# Mutating a nanobody against a Lachnospiraceae nucleotidyltransferase domain protein

The target is a polymerase beta nucleotidyltransferase domain-containing protein from Lachnospiraceae, possibly just one domain of it. The binder is a nanobody (VHH).

Target sequence: MRTMQLSELQLPERFAKKLRQDMTYLLSYKDIEIKQIILFGSCARGDCKVTSDLDILLITKESIQRQIRGDIASELEEELDQVRTDVVFYSEPIFEQSDSLFIKQVRKDGIIIYNQEGDGGEYHATK

Starting nanobody: EVQLVESGGGVVQPGGSLRLSCVASRITDSLVLMAWYRQTPGNQRDWLATIFGSGRTDYADSVKGRFTVSRDNAKNTVYLQMNSLRPEDTALYYCRDNLEGYWGQGTLVTVSS

The site spans the target's helical L6, S7, R20, M23, T24, L27 and S28, strand residue Y114, and neighbouring loops. Numbering runs sequentially along each chain, without an antibody scheme.

Every structure and every verdict on binding here comes from computation, and none from experiment. Each step mutates the template, the best nanobody so far, and is compared with it.

## Step 1: L33M+R96G

Briefly, what does L33M+R96G do to binding?

Prediction: It impairs it greatly.

In the template, CDR1's L33 rests against target Y114, while CDR3's R96 hydrogen-bonds to the backbone of target E122. The variant finds no reliable pose. Glycine removes that arginine side chain entirely, but either mutation could be responsible.

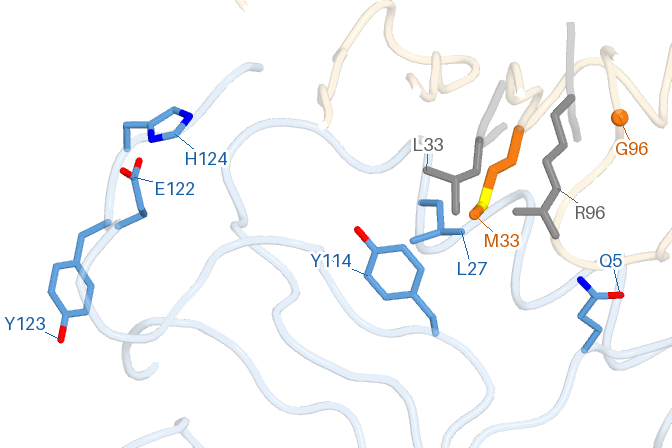
L33M+R96G near target L27, Y114 and E122, with old side chains gray, new ones orange and target residues blue. Throughout, dashed lines are the polar contacts of just the one model drawn; the discussion ignores those that don't recur across predictions.

## Step 2: V32R+N98Y

Relative to the template, would V32R+N98Y raise or lower binding?

Prediction: Lower it, most likely by a lot.

CDR1's V32 sits against target T24 and L27, and CDR3's N98 only grazes target Y123 and A125. The variant cannot be placed with confidence. A long, charged arginine may suit valine's largely nonpolar spot poorly, though the tyrosine adds bulk too.

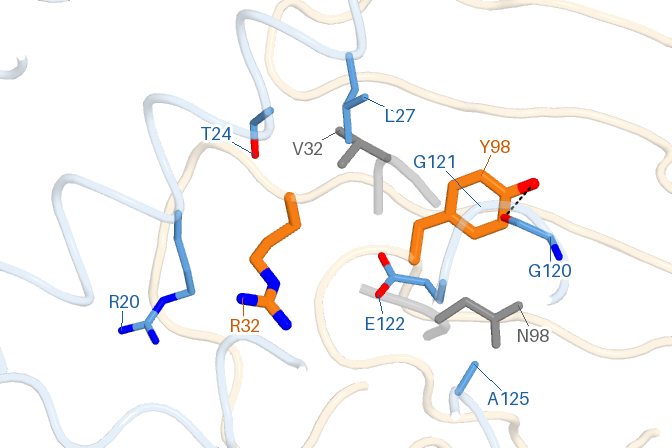
V32R+N98Y with target T24, L27 and A125.

## Step 3: L33M+R56K

What is the call on L33M+R56K: keep, cut or indifferent?

Prediction: Cut; modelled binding worsens.

No dependable pose emerges. CDR2's R56 merely brushes target Q116, and lysine preserves its charge. Suspicion therefore falls on the flexible methionine replacing L33 against target Y114, although it is never tested alone.

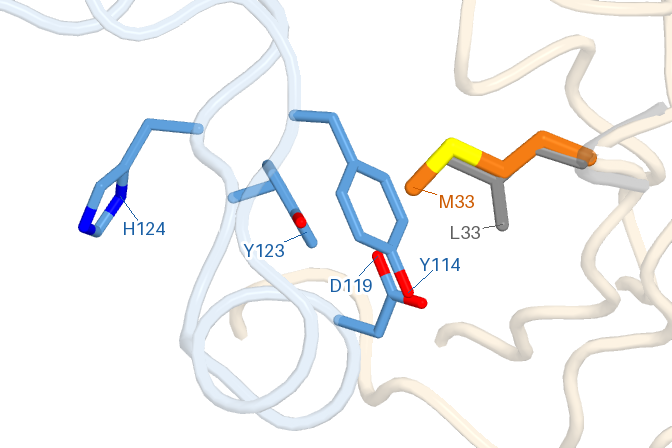
L33M beside target Y114 and D119.

## Step 4: S30I+F52Y

Would we regret ordering S30I+F52Y?

Prediction: Not really; expected binding is about unchanged.

In CDR1, I30 packs against target T24, which serine hardly reached. In CDR2, Y52 keeps phenylalanine's packing on target Y114 and adds a hydrogen bond to it. The pose shifts, and binder R56 forms a salt bridge with target E33. These extra contacts bring no clear gain, so the template stays.

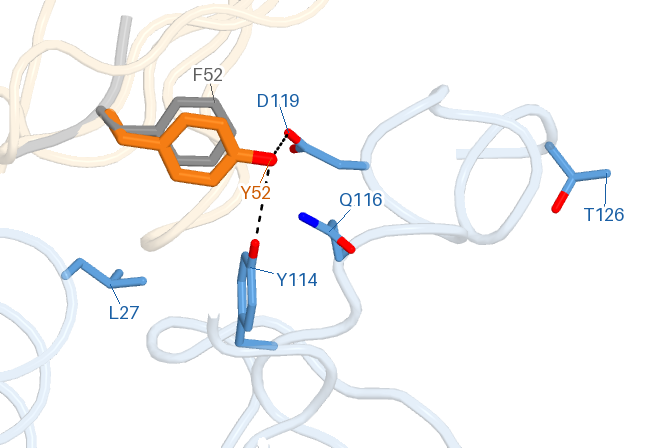
F52Y among target L27, Y114 and D119.

## Step 5: G53D

How does G53D affect binding?

Prediction: It impairs it severely.

G53 in CDR2 makes a backbone-to-backbone hydrogen bond with target L27. With aspartate, the model settles on no convincing pose. Such a close approach probably leaves little room for a side chain, or needs a backbone shape that favors glycine.

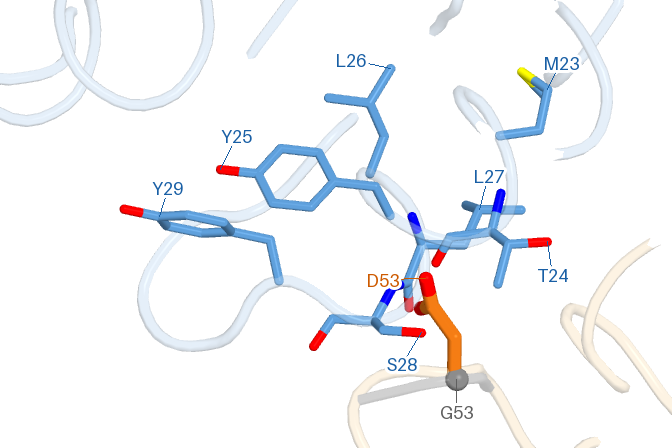
G53D laid onto the template's pose, near target T24, L27 and S28.

## Step 6: L33Y+R56Q

Should L33Y+R56Q raise or lower binding?

Prediction: Raise it, most likely.

Where leucine packed only on target Y114, Y33 also reaches target L27 and D119, hydrogen-bonding to the latter. Q56 stays peripheral, as arginine was. The pose shifts, binder T50 hydrogen-bonds to target D119, and binder W103 meets target Y123. Tyrosine's broad ring and polar tip plausibly suit this mixed surface, though the mutations come as a pair. Both enter the template.

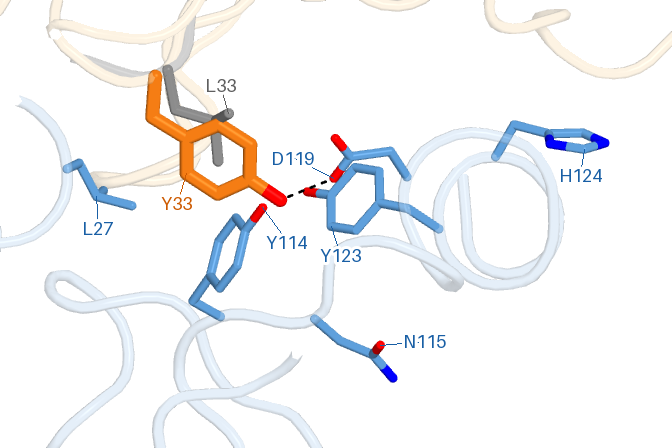
L33Y with target L27, Y114 and D119.

## Step 7: S30N+Y33N

Do we keep S30N+Y33N, cut it, or shrug?

Prediction: Cut; computed binding falls sharply.

Binder S30 now leans on target T24, while Y33 spans target L27, Y114 and D119. The variant has no trustworthy pose. Asparagine can hydrogen-bond but probably cannot replace the ring's packing, and S30N may contribute as well.

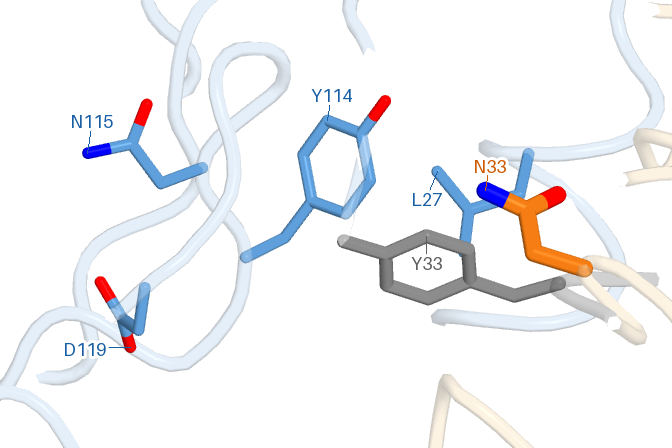
Y33N near target L27, Y114 and D119.

## Step 8: S54R

Is S54R an order we would regret?

Prediction: Probably; modelled binding gets much worse.

CDR2's S54 hydrogen-bonds, backbone to backbone, with target L27 and lies against target K30. Arginine leaves the placement unresolved. It may crowd this tight turn, and its positive charge may be unwelcome beside the lysine.

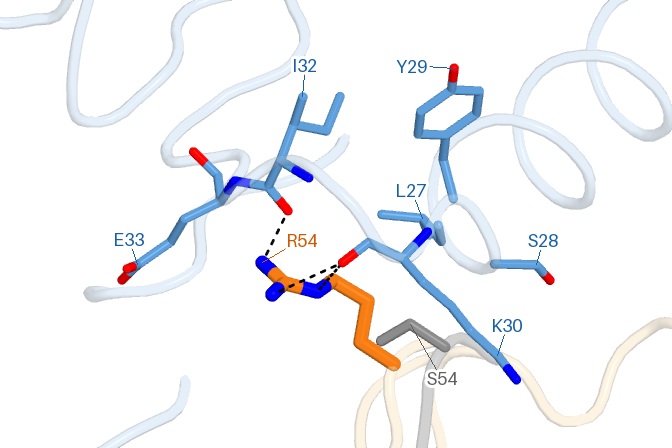
S54R beside target L27, S28 and K30.

## Step 9: F52L

In short, what does F52L do to binding?

Prediction: It improves it.

Leucine packs on target Y114 just as phenylalanine did. Elsewhere, binder Y33 gains a hydrogen bond to the backbone of target N115 and binder S54 meets target S28, while binder S30 and W47 lose their packing on target T24 and G120. A smaller hydrophobic side chain may let its neighbours seat better. F52L joins the template.

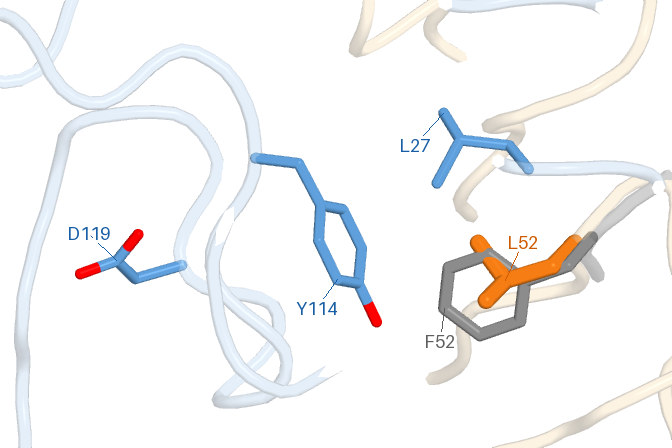
F52L with target L27, Y114 and D119.

## Step 10: Q56R+D58E

Which way would Q56R+D58E move binding?

Prediction: Up, most likely.

Both CDR2 residues make only glancing contact in the template. The restored R56 packs against target E33 and forms a salt bridge with it, and the longer E58 hydrogen-bonds to target Q116. E58 also brings a like charge near target E33, a cost the new bonds seem to outweigh. The pair is carried forward, with credit shared.

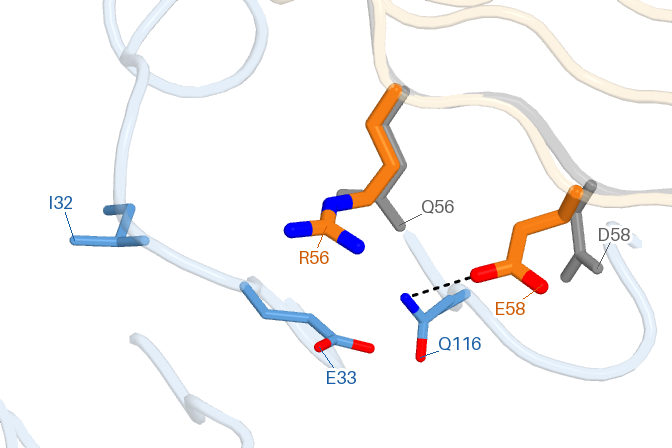
Q56R+D58E with target I32, E33 and Q116.

## Step 11: V32T+L52H

Keep, cut or indifferent on V32T+L52H?

Prediction: Cut; expected binding drops steeply.

Binder V32 packs on target T24 and L27, and binder L52 on target Y114. Both become more polar, and no credible pose results. Burying polar groups may be costly here, but we cannot tell which mutation matters more.

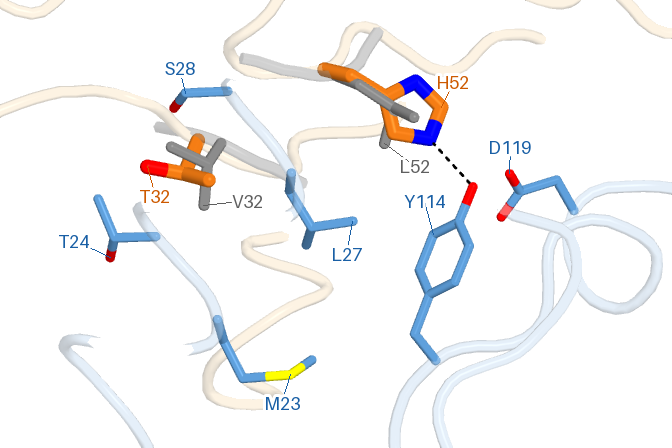
V32T+L52H near target T24, L27 and Y114.

## Step 12: L52R+E100Y

Would ordering L52R+E100Y be a cause for regret?

Prediction: Probably; computed binding is far weaker.

R52 trades leucine's packing for a hydrogen bond to target Y114 and a salt bridge with target D119. In CDR3, Y100 keeps glutamate's packing on target L6 and R20 and its backbone bond to target S7, but loses the salt bridge with R20. Binder S54, E58 and R96 also lose contacts with target S28, Q116 and Q5, respectively. The new polar bonds apparently fail to cover the losses.

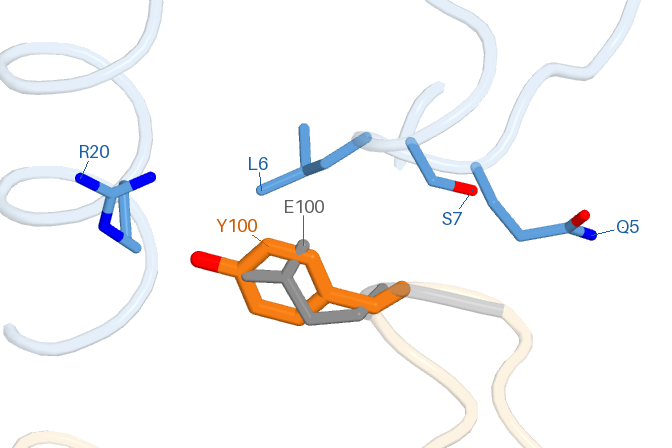
E100Y with target L6, S7 and R20.

## Step 13: V32E+E100Y

And what does V32E+E100Y do to binding?

Prediction: It impairs it heavily.

Binder E32 still touches target T24 and hydrogen-bonds to target S28, but gives up valine's packing on target L27. Y100 retains only its packing on target R20. A carboxylate probably substitutes poorly for valine, although this pair cannot separate the effects.

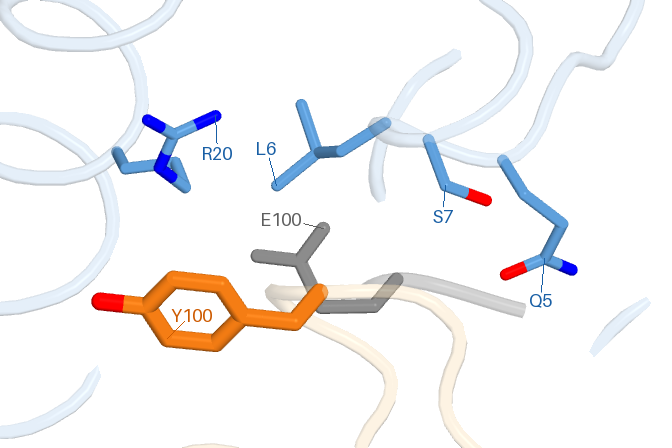
E100Y near target Q5, L6, S7 and R20.

## Step 14: V32N+R96W

Would V32N+R96W strengthen or weaken binding?

Prediction: Weaken it, most likely by a wide margin.

Asparagine replaces the valine facing target T24 and L27, and bulky tryptophan replaces the arginine that now hydrogen-bonds to target Q5. The variant's position is uncertain. Polar replacements for V32 keep accompanying large losses, but always alongside another mutation.

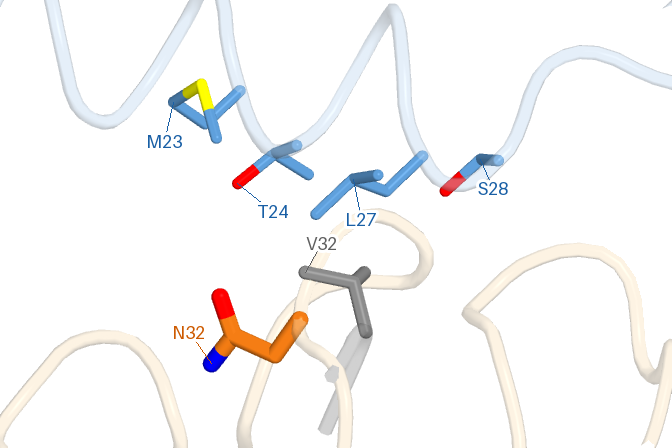
V32N laid onto the template's pose, by target T24, L27 and S28.

## Step 15: Y33R+L99D

What is the verdict on Y33R+L99D: keep, cut or indifferent?

Prediction: Cut; modelled binding is much worse.

Binder Y33 packs on target L27 and Y114 and bonds to target N115 and D119. CDR3's L99 packs on target L6 and M23, with a backbone hydrogen bond to L6. No reliable pose survives, plausibly because charges now face hydrophobic surfaces at both places.

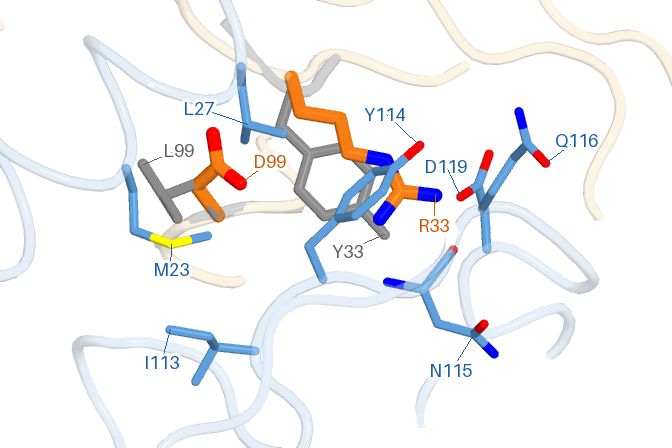
Y33R+L99D laid onto the template's pose, near target M23, L27, Y114 and D119.

## Step 16: L99I+E100Y

Might we regret ordering L99I+E100Y?

Prediction: No; expected binding improves.

I99 loses leucine's backbone bond to target L6 but packs on target L6, R20 and M23. Y100 lies against target R20, without glutamate's salt bridge or its contacts with target L6 and S7. The pose shifts: framework Y37 packs on and hydrogen-bonds to target D119, framework W47 meets target E117, and binder V32 leaves target L27. Both mutations enter the template. Since E100Y can be part of a gain, its partners may explain the losses in steps 12 and 13.

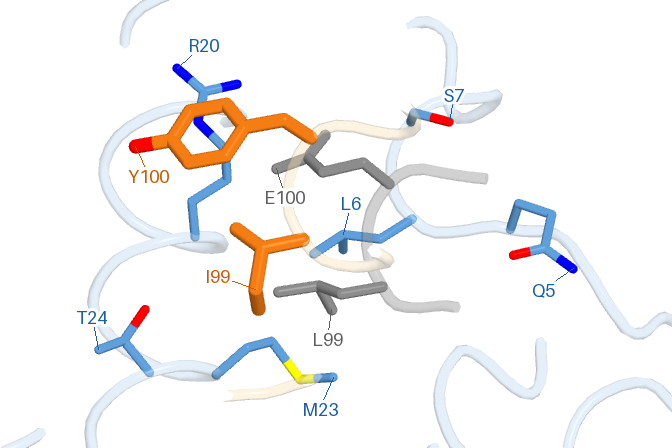
L99I+E100Y with target L6, R20 and M23.

## Step 17: Y100E

What, briefly, does Y100E do to binding?

Prediction: It impairs it.

Glutamate recovers the salt bridge with target R20 and the backbone bond to target S7. Binder I99 gains a backbone bond to target L6 but stops packing on R20. With I99 present, packing against this arginine seems worth more than pairing with its charge, perhaps because exposed salt bridges compete with water. Y100 stays.

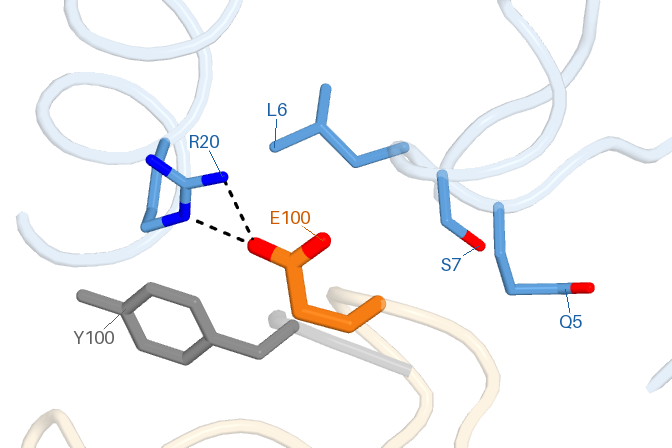
Y100E beside target L6, S7 and R20.

## Step 18: Y33L

Against the template, would Y33L raise or lower binding?

Prediction: Lower it substantially, most likely.

Leucine still packs on target L27 and Y114, so the local contacts do not explain the drop. Farther away, binder W47 loses target E117 and binder I99 loses target M23. Tyrosine may help hold the whole nanobody in position, and this single mutation supports its role in step 6. Y33 stays.

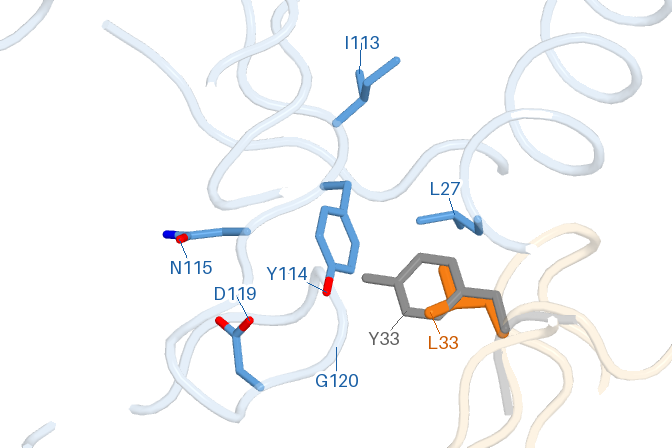
Y33L among target L27, Y114 and D119.

## The resulting design

The best design comes from step 16 and differs from the start by L33Y+F52L+D58E+L99I+E100Y. It has a confidently modelled interface and is predicted to bind far better than the starting nanobody.

Final sequence: EVQLVESGGGVVQPGGSLRLSCVASRITDSLVYMAWYRQTPGNQRDWLATILGSGRTEYADSVKGRFTVSRDNAKNTVYLQMNSLRPEDTALYYCRDNIYGYWGQGTLVTVSS

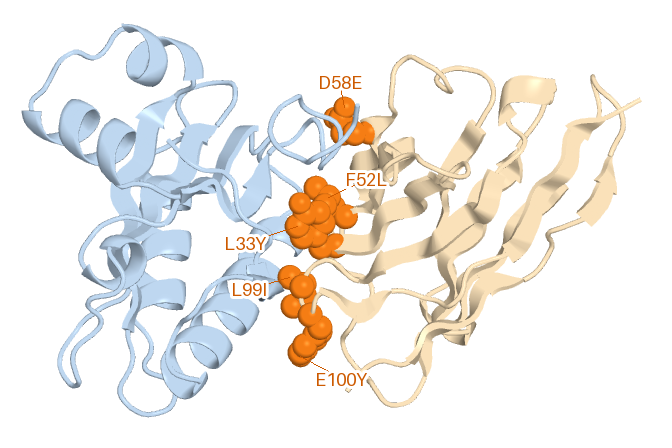
The whole final complex, target pale blue and binder pale orange, with side chains that differ from the start as orange spheres.

## What this target wants

The predictions favor hydrophobic packing over target L27 and Y114, with tyrosine at binder position 33 and leucine at 52. Next to them, binder G53 and S54 hold their backbones against target L27, and the predictions favor keeping both small. In CDR3, they favor I99 on target L6, R20 and M23, with Y100 against R20. Single mutations support the choices at 33, 52, 53, 54 and 100.

Around this core, binder R56 pairs with target E33, E58 bonds to target Q116, and R96 bonds to target Q5, while framework Y37 and W47 meet the target's E117 to D119 loop. The evidence for these comes from paired mutations or modelled contacts alone, as it does for keeping binder V32 against target T24.

The predictions disfavor large or charged residues at binder positions 53 and 54, losing the tyrosine at 33 and, less certainly, putting polar or charged side chains in place of V32, L52 or the hydrophobic residue at 99. An added hydrogen bond or salt bridge does not by itself improve predicted binding, especially where it costs packing.